How does a small protein satisfy the backbone hydrogen bonds of a target's strands while also suiting the greasy and charged side chains around them? That is the problem this site on a Vibrio fimbrial protein poses for a 66-residue minibinder. All structures and binding outcomes here are computed predictions, not laboratory measurements.

Target sequence: MRHKYLAKFCAVGLFTLAFPISSLAHGCNPPNYPSNSYCNRNNLDIDSIKGIHFDGVGGFNQVLTIQPDDSGAAIFSITCGRPYQRFRLKVSNKNKFMFPYPYPSHPSDKVMLFNYRFGGSVTRDGYGILNRYGSLSDIRLGASVKIKSKNQKNFYATRPEIRVEFL

Starting binder: KKKRVFEFTINVAAVFTDPNDDDPEKDEEYRRLHEQFLAGDENFPFDFPGIPSAGSVREVDEDDDE

Predicted complex (target, then binder):
Amino acid sequence: MRHKYLAKFCAVGLFTLAFPISSLAHGCNPPNYPSNSYCNRNNLDIDSIKGIHFDGVGGFNQVLTIQPDDSGAAIFSITCGRPYQRFRLKVSNKNKFMFPYPYPSHPSDKVMLFNYRFGGSVTRDGYGILNRYGSLSDIRLGASVKIKSKNQKNFYATRPEIRVEFL
Amino acid sequence: KKKRVFEFTINVAAVFTDPNDDDPEKDEEYRRLHEQFLAGDENFPFDFPGIPSAGSVREVDEDDDE
């Protein structure tokens, strides 16, 4: 029987269009226009879409690396800046240790972040230029961790500090 | 010639599994925490001592050595 899946084409397409309005509102990038309620005067704003994500097997001595173009990379946007301004991103040495949940299980049970690397709309060393609206999207950050044999099945987390230096 | 410097944090998380420890309730709890943490939900209660809470961007002094 060769009933075309034309109903599949048309119906799914139309219903998908009707359904995704809420999805579009949920996942859309910010509007193209600046506003006072959106931008705080004299302050830069950061919209973090996601952080850096590692998956691994505890108890093994290995290095895990997330490249900036990997799905596990952090993605964020700068907004409310000065149009066309050049900047440099840096990751500070603060909060480079990830701690287990629940904390504290053992004082030495922590994982160190290293080898940060930027990507996406900025260079590997974190150089970028804000667009004509004073914003820049799709900034990416990757890193590495070393799992030591003493690290266990657990959830580890931290919040490293990033600096934006305008040039 | 003033250099303006701003600071913010990003989230980083890792879930390590153990093939010799089969605890599906713990595994699911860690997975849920991981997803919530990485989504940047500012209401996620990340309350590890010594790790600052998620916060907005702040301007900092130009004179710092990193």

Each variant makes three swaps in the working design, the best binder so far. Target residues are identified as such, and all others belong to the binder.

## Variant 1

True or false: relative to the starting design, F8Y, F16L and K26R would favor binding.

Result: False; predicted binding is about the same, so the start remains the working design. Tyr8 gives up target Phe76, Ile162 and Val164 as packing partners and gains target Ser48. Leu16 keeps most of the phenylalanine's contacts, and Arg26 reaches target Tyr103. Gains and losses may cancel.

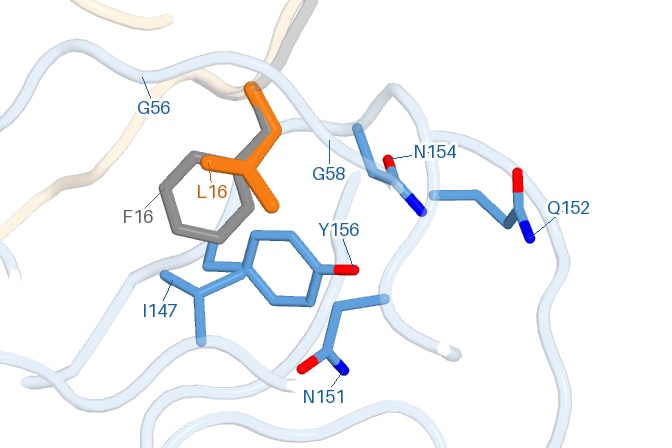
F16L near target Ile147 and Tyr156, with the old side chain gray, the new one orange and target residues blue. Each close-up shows one of several predicted models, with close polar atoms joined by dashes; only those that persist from model to model count as bonds in the text.

## Variant 2

What happens to binding if we go with A13K, A14E and L38R?

Result: Predicted binding gets far weaker. Both alanines lie in a strand hydrogen-bonded to the target, with Ala14 against target Phe54. The variant cannot be placed reliably, so its contacts are unknown, but long, charged side chains plausibly suit this nonpolar stretch poorly.

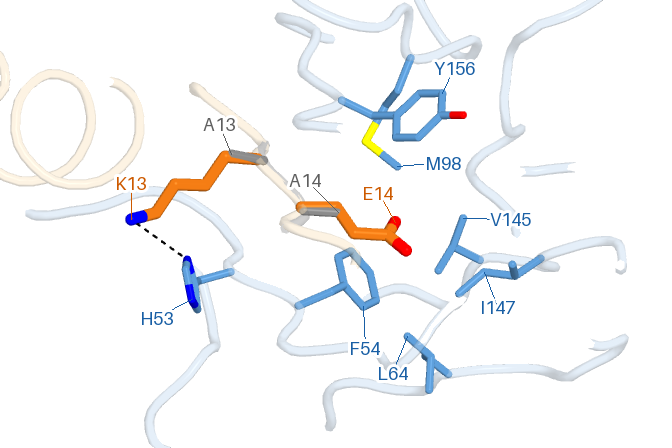
A13K and A14E with target His53, Phe54 and Tyr156.

## Variant 3

Do F6W, D21G and P52N improve, impair or maintain binding?

Result: They likely impair it. Trp6 trades packing against target Phe166 for target Val164, and Arg4 loses its backbone bond to target Phe166. Gly21 lets go of target Lys153, and Asn52 of target Asn95. Any of these losses could contribute.

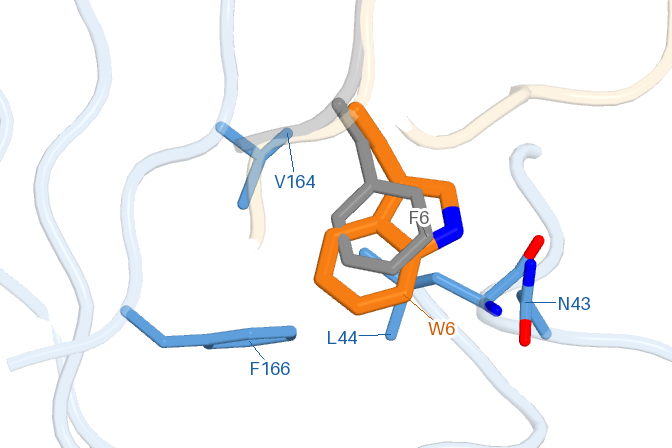
F6W among target Leu44, Val164 and Phe166.

## Variant 4

Might F8Y, L38V and F46E make this a weaker binder?

Result: Not weaker, just about equivalent in the prediction. Tyr8 again lies against target Ile46 and Ser48, perhaps because its hydroxyl prefers a more polar setting. The shorter Val38 keeps target Gly51 but loses target His53. Position 46 has no stable target contact before or after.

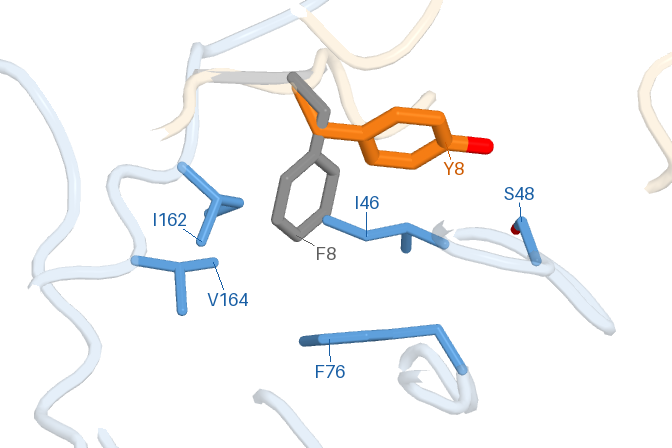
F8Y beside target Ile46, Ser48 and Phe76.

## Variant 5

Could you tell me whether F8Y, L38V and I51L tend to improve or spoil binding?

Result: They seem to do neither in the model. Tyr8 repeats its shift, and Val38 retains both of leucine's partners. Leu51, in a loop, keeps target Thr158 but loses target Phe99 and Arg159, with little apparent net cost.

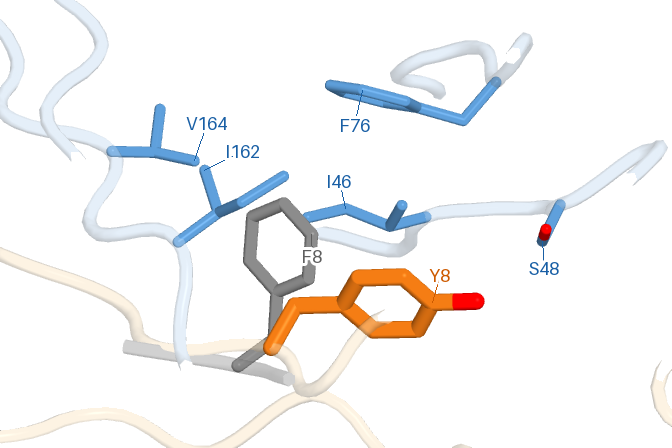
F8Y with target Ile46, Ile162 and Val164.

## Variant 6

True or false: relative to the working design, N11Y, A14M and V57H would favor binding.

Result: False; they are predicted to disfavor it strongly. Originally, Asn11 hydrogen-bonds to target Arg159, Ala14 meets target Phe54, and Val57 covers target Leu44, Asp45 and Ile46. No dependable bound structure emerges for the variant. Crowding at position 14 would also fit variant 2, though neither isolates it.

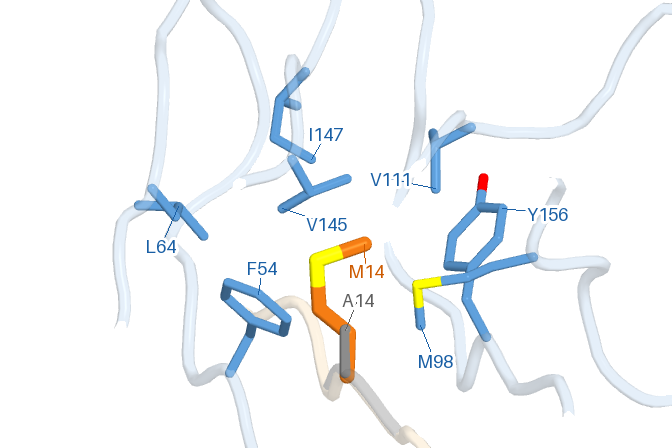
A14M among target Phe54, Leu64 and Met98.

## Variant 7

What happens to binding with A13F, Y30L and V57D?

Result: It is predicted to weaken. Phe13 adds contacts with target His53 and Ala157, and Leu30 adds target Lys153, but Asp57 leaves the patch that valine covered. A carboxylate probably sits badly beside greasy target Leu44 and Ile46 and acidic target Asp45. Ala14 also loses target Phe54.

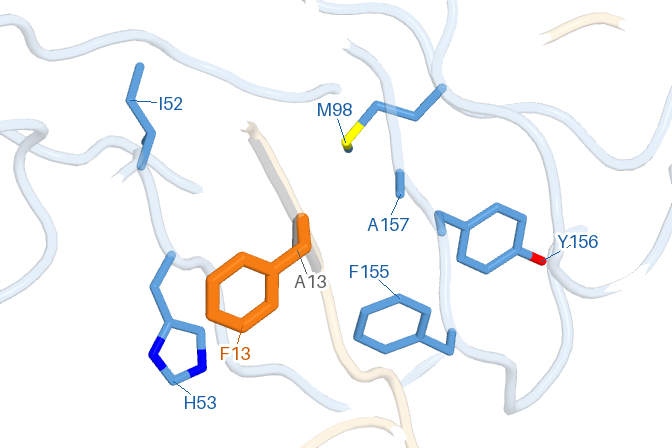
A13F near target His53, Phe155 and Ala157.

## Variant 8

Would you expect E7D, F8A and N11I to improve, impair or maintain binding?

Result: They likely impair it severely. Asp7 preserves the salt bridge to target Arg163. Ala8 keeps its backbone bond but no longer packs against target Phe76, Ile162 or Val164, presumably leaving a hydrophobic hollow unfilled. Ile11 also loses asparagine's hydrogen bonds to target Ile52 and Arg159.

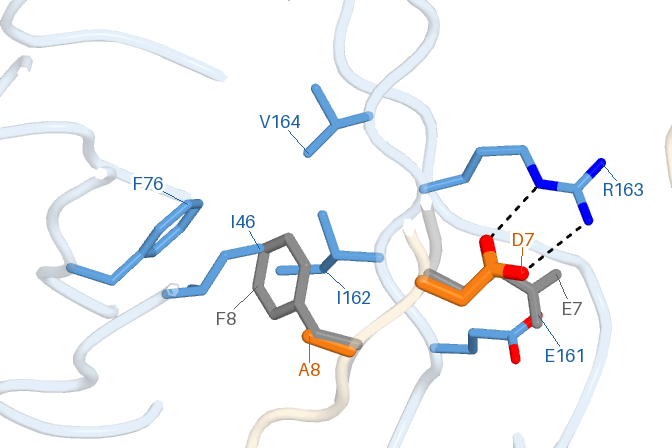
F8A and E7D with target Phe76, Ile162 and Arg163.

## Variant 9

Can you tell me if V5E, T17R and D64E make this a weaker binder?

Result: Yes, a weaker binder is predicted. Glu5 replaces valine's packing with a salt bridge to target Arg163, but repulsion from nearby target Glu165 may offset it. Arg17 keeps the strand pairing while losing threonine's extra hydrogen bond to target Gly56. Position 64 loses only a glancing contact.

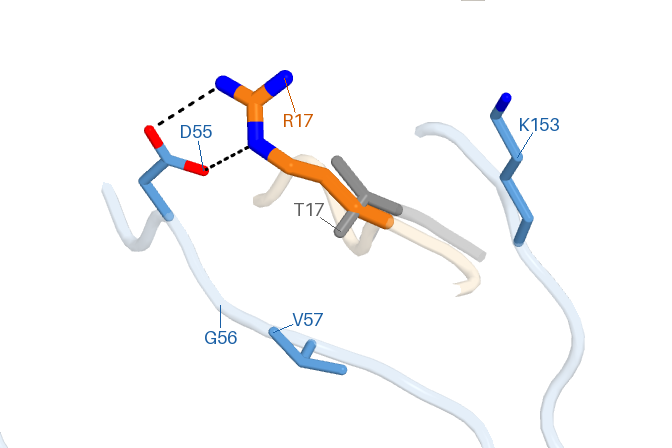
T17R beside target Asp55, Gly56 and Lys153.

## Variant 10

Do R4Y, L33V and F37L tend to improve or spoil binding?

Result: They tend to spoil it in the model. Tyr4 gains packing against target Phe166, but in the helix Val33 loses target Tyr101. Phe37 lay across target Phe155, Ala157, Thr158 and Arg159, whereas Leu37 only grazes the surface. The smaller side chains may leave the helix less well seated.

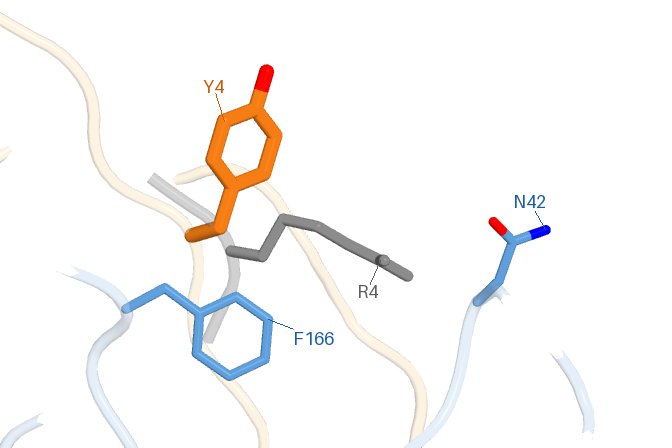
R4Y near target Asn42 and Phe166.

## Variant 11

True or false: I10L, N11I and F37Y would favor binding over the working design.

Result: False; they are expected to disfavor it. Leu10 gains target Phe76 but stops packing against target Ile52, Leu141 and Pro160, suggesting that branching matters. Ile11 cannot make the side-chain hydrogen bond to target Arg159, and Tyr37 holds none of phenylalanine's contacts.

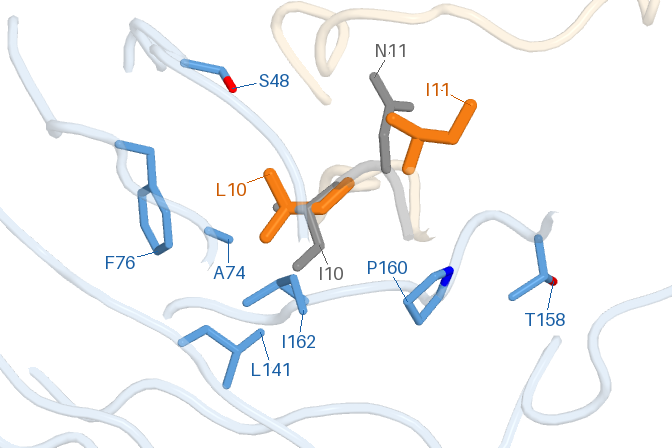
I10L and N11I with target Phe76, Pro160 and Ile162.

## Variant 12

What happens to binding if we choose F8Y, A39R and D64N?

Result: Computed binding gets weaker. Tyr8 shifts toward target Ser48, as it did in the neutral variants. Position 39 has no lasting contact either way, Asn64 loses a faint touch on target Arg163, and Leu38 loses its backbone bond to target Gly51. The contacts offer no clear cause.

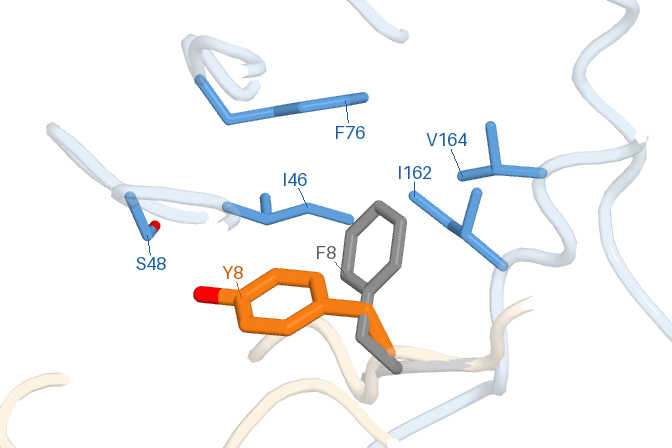
F8Y near target Ser48, Phe76 and Ile162.

## Variant 13

Should I10W, P49D and I51V improve, impair or maintain binding?

Result: They likely impair it. Trp10 keeps isoleucine's partners and adds target Ala74, Tyr116 and Glu161, although touching more residues need not mean fitting better. Asp49 loses target Tyr103 and Val51 loses target Phe99, so the cost could also lie in that loop.

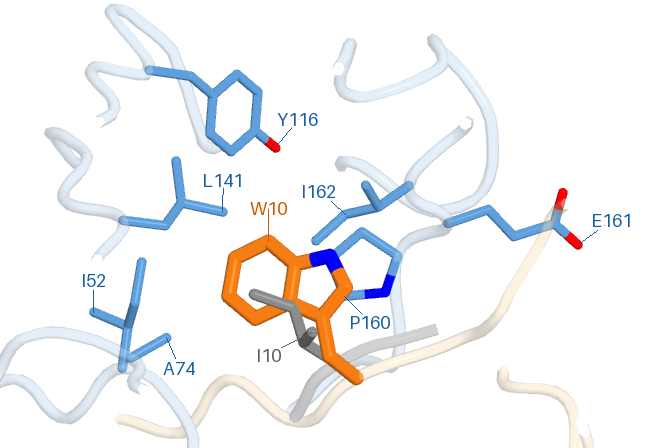
I10W among target Ile52, Tyr116 and Leu141.

## Variant 14

I wonder, do E7H, P52T and S53Q make this a weaker binder?

Result: Yes, weaker by prediction. His7 still rests against target Glu161 and Arg163, shedding a like-charge pairing with the first but also the salt bridge to the second. Thr52 loses target Asn95, and Gln53 no longer brushes target Arg159. Removing proline may also loosen the loop.

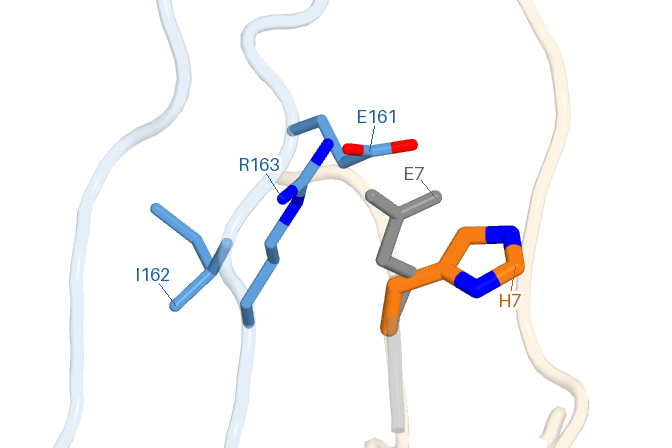
E7H beside target Glu161 and Arg163.

## Variant 15

Would you say F16L, K26R and Y30I tend to improve or spoil binding?

Result: They tend to improve predicted binding, and this becomes the working design. Leu16 loses target Val111 but stays against target Ile147 and Tyr156. Ile30 trades target Phe155 for target Lys153, which Arg26 now grazes and Asp21 engages in a salt bridge. Only Y30I and the absence of F8Y separate this from neutral variant 1, so either or both may explain the difference.

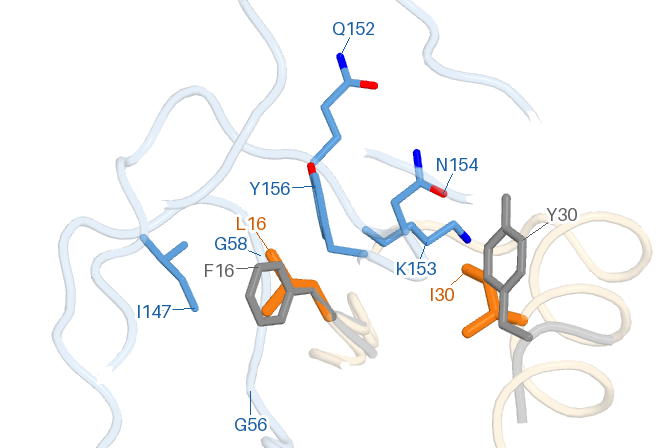
F16L and Y30I with target Ile147, Lys153 and Tyr156.

## Variant 16

True or false: adding V12L, L33V and F44I to the working design would favor binding.

Result: False; modelled binding is essentially unaffected, and the swaps are not kept. Leu12 retains valine's hydrophobic pocket and adds target Tyr116 and Thr158. Val33 keeps target Tyr101 and Phe155, while Ile44 loses both. Extra packing in one place may balance less in another.

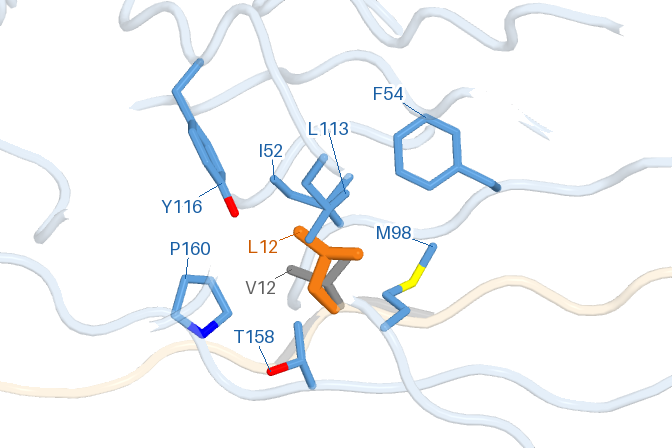
V12L among target Ile52, Phe54, Met98 and Leu113.

## Variant 17

What happens to binding if we go with F37N, L38P and I51K?

Result: It is predicted to get much weaker. Asn37 loses the ring's packing against target Gly51, Ile52, His53 and Phe155. Pro38 loses target His53 and, lacking an amide hydrogen, may disturb the helix. Lys51 only skims target Arg159, where isoleucine packed, possibly because like charges repel.

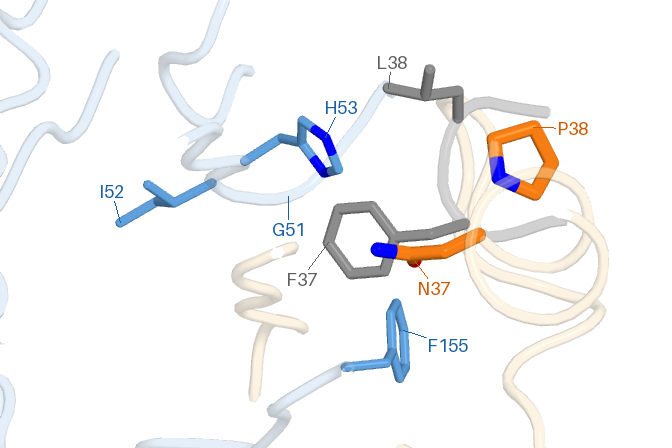
F37N and L38P near target Gly51, His53 and Phe155.

## Variant 18

Do you estimate that L38V, F46E and I51L improve, impair or maintain binding?

Result: They likely improve it greatly, and all three are kept. Leu51 extends isoleucine's contact with target Arg159 to target Ala157 and Thr158. Val38 and Glu46 lose their predecessors' target contacts, while His34 regains target Phe155 and Phe37 regains target Ala157, suggesting that helix and loop resettle together. Pairs of these swaps were neutral alongside F8Y in variants 4 and 5, so the benefit appears to depend on context.

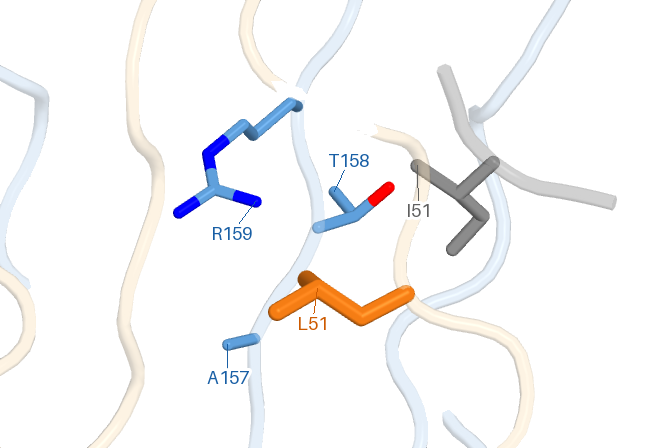
I51L with target Ala157, Thr158 and Arg159, the old binder laid onto the new pose.

## What does this target want from a binder?

The best design overall is variant 18, which carries F16L, K26R, Y30I, L38V, F46E and I51L. It is predicted to bind far better than the start, with a confidently modelled interface.

Final binder: KKKRVFEFTINVAAVLTDPNDDDPERDEEIRRLHEQFVAGDENFPEDFPGLPSAGSVREVDEDDDE

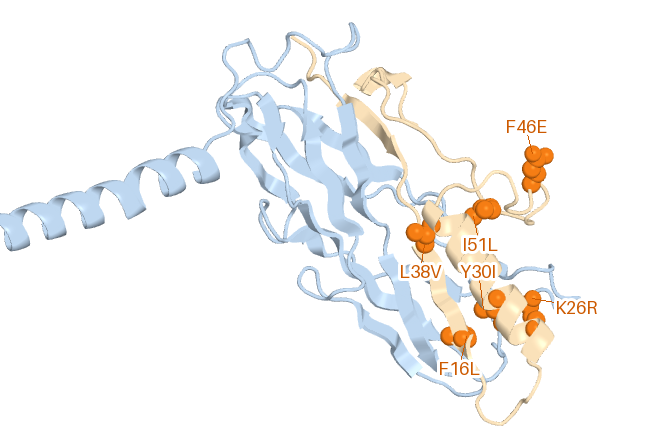
The final complex, with the target pale blue, the binder pale orange and side chains that differ from the start as orange spheres.

The predictions favor an extended segment, from Arg4 to Thr17, that pairs with the target's backbone and presents nonpolar side chains at alternating positions: Phe6, Phe8, Ile10, Val12, Ala14 and Leu16. Tyrosine at 8 and leucine at 12 appear tolerable in some combinations. Polar partners complete the fit, with Glu7 at target Arg163, Asn11 at target Arg159, Thr17 at target Gly56, and Asp21 and Asp27 at target Lys153.

They also favor hydrophobic cover from Ile30, Phe37 and Leu51 over the target's Lys153 to Arg159 stretch, and from Val57 near target Leu44. They argue against bulk or charge at 13 and 14, alanine at 8, reshaping Ile10, replacing Asn11, Phe37 or Pro52, and charge at 51 or 57. Because the swaps come in groups, each of these single-position preferences remains an inference.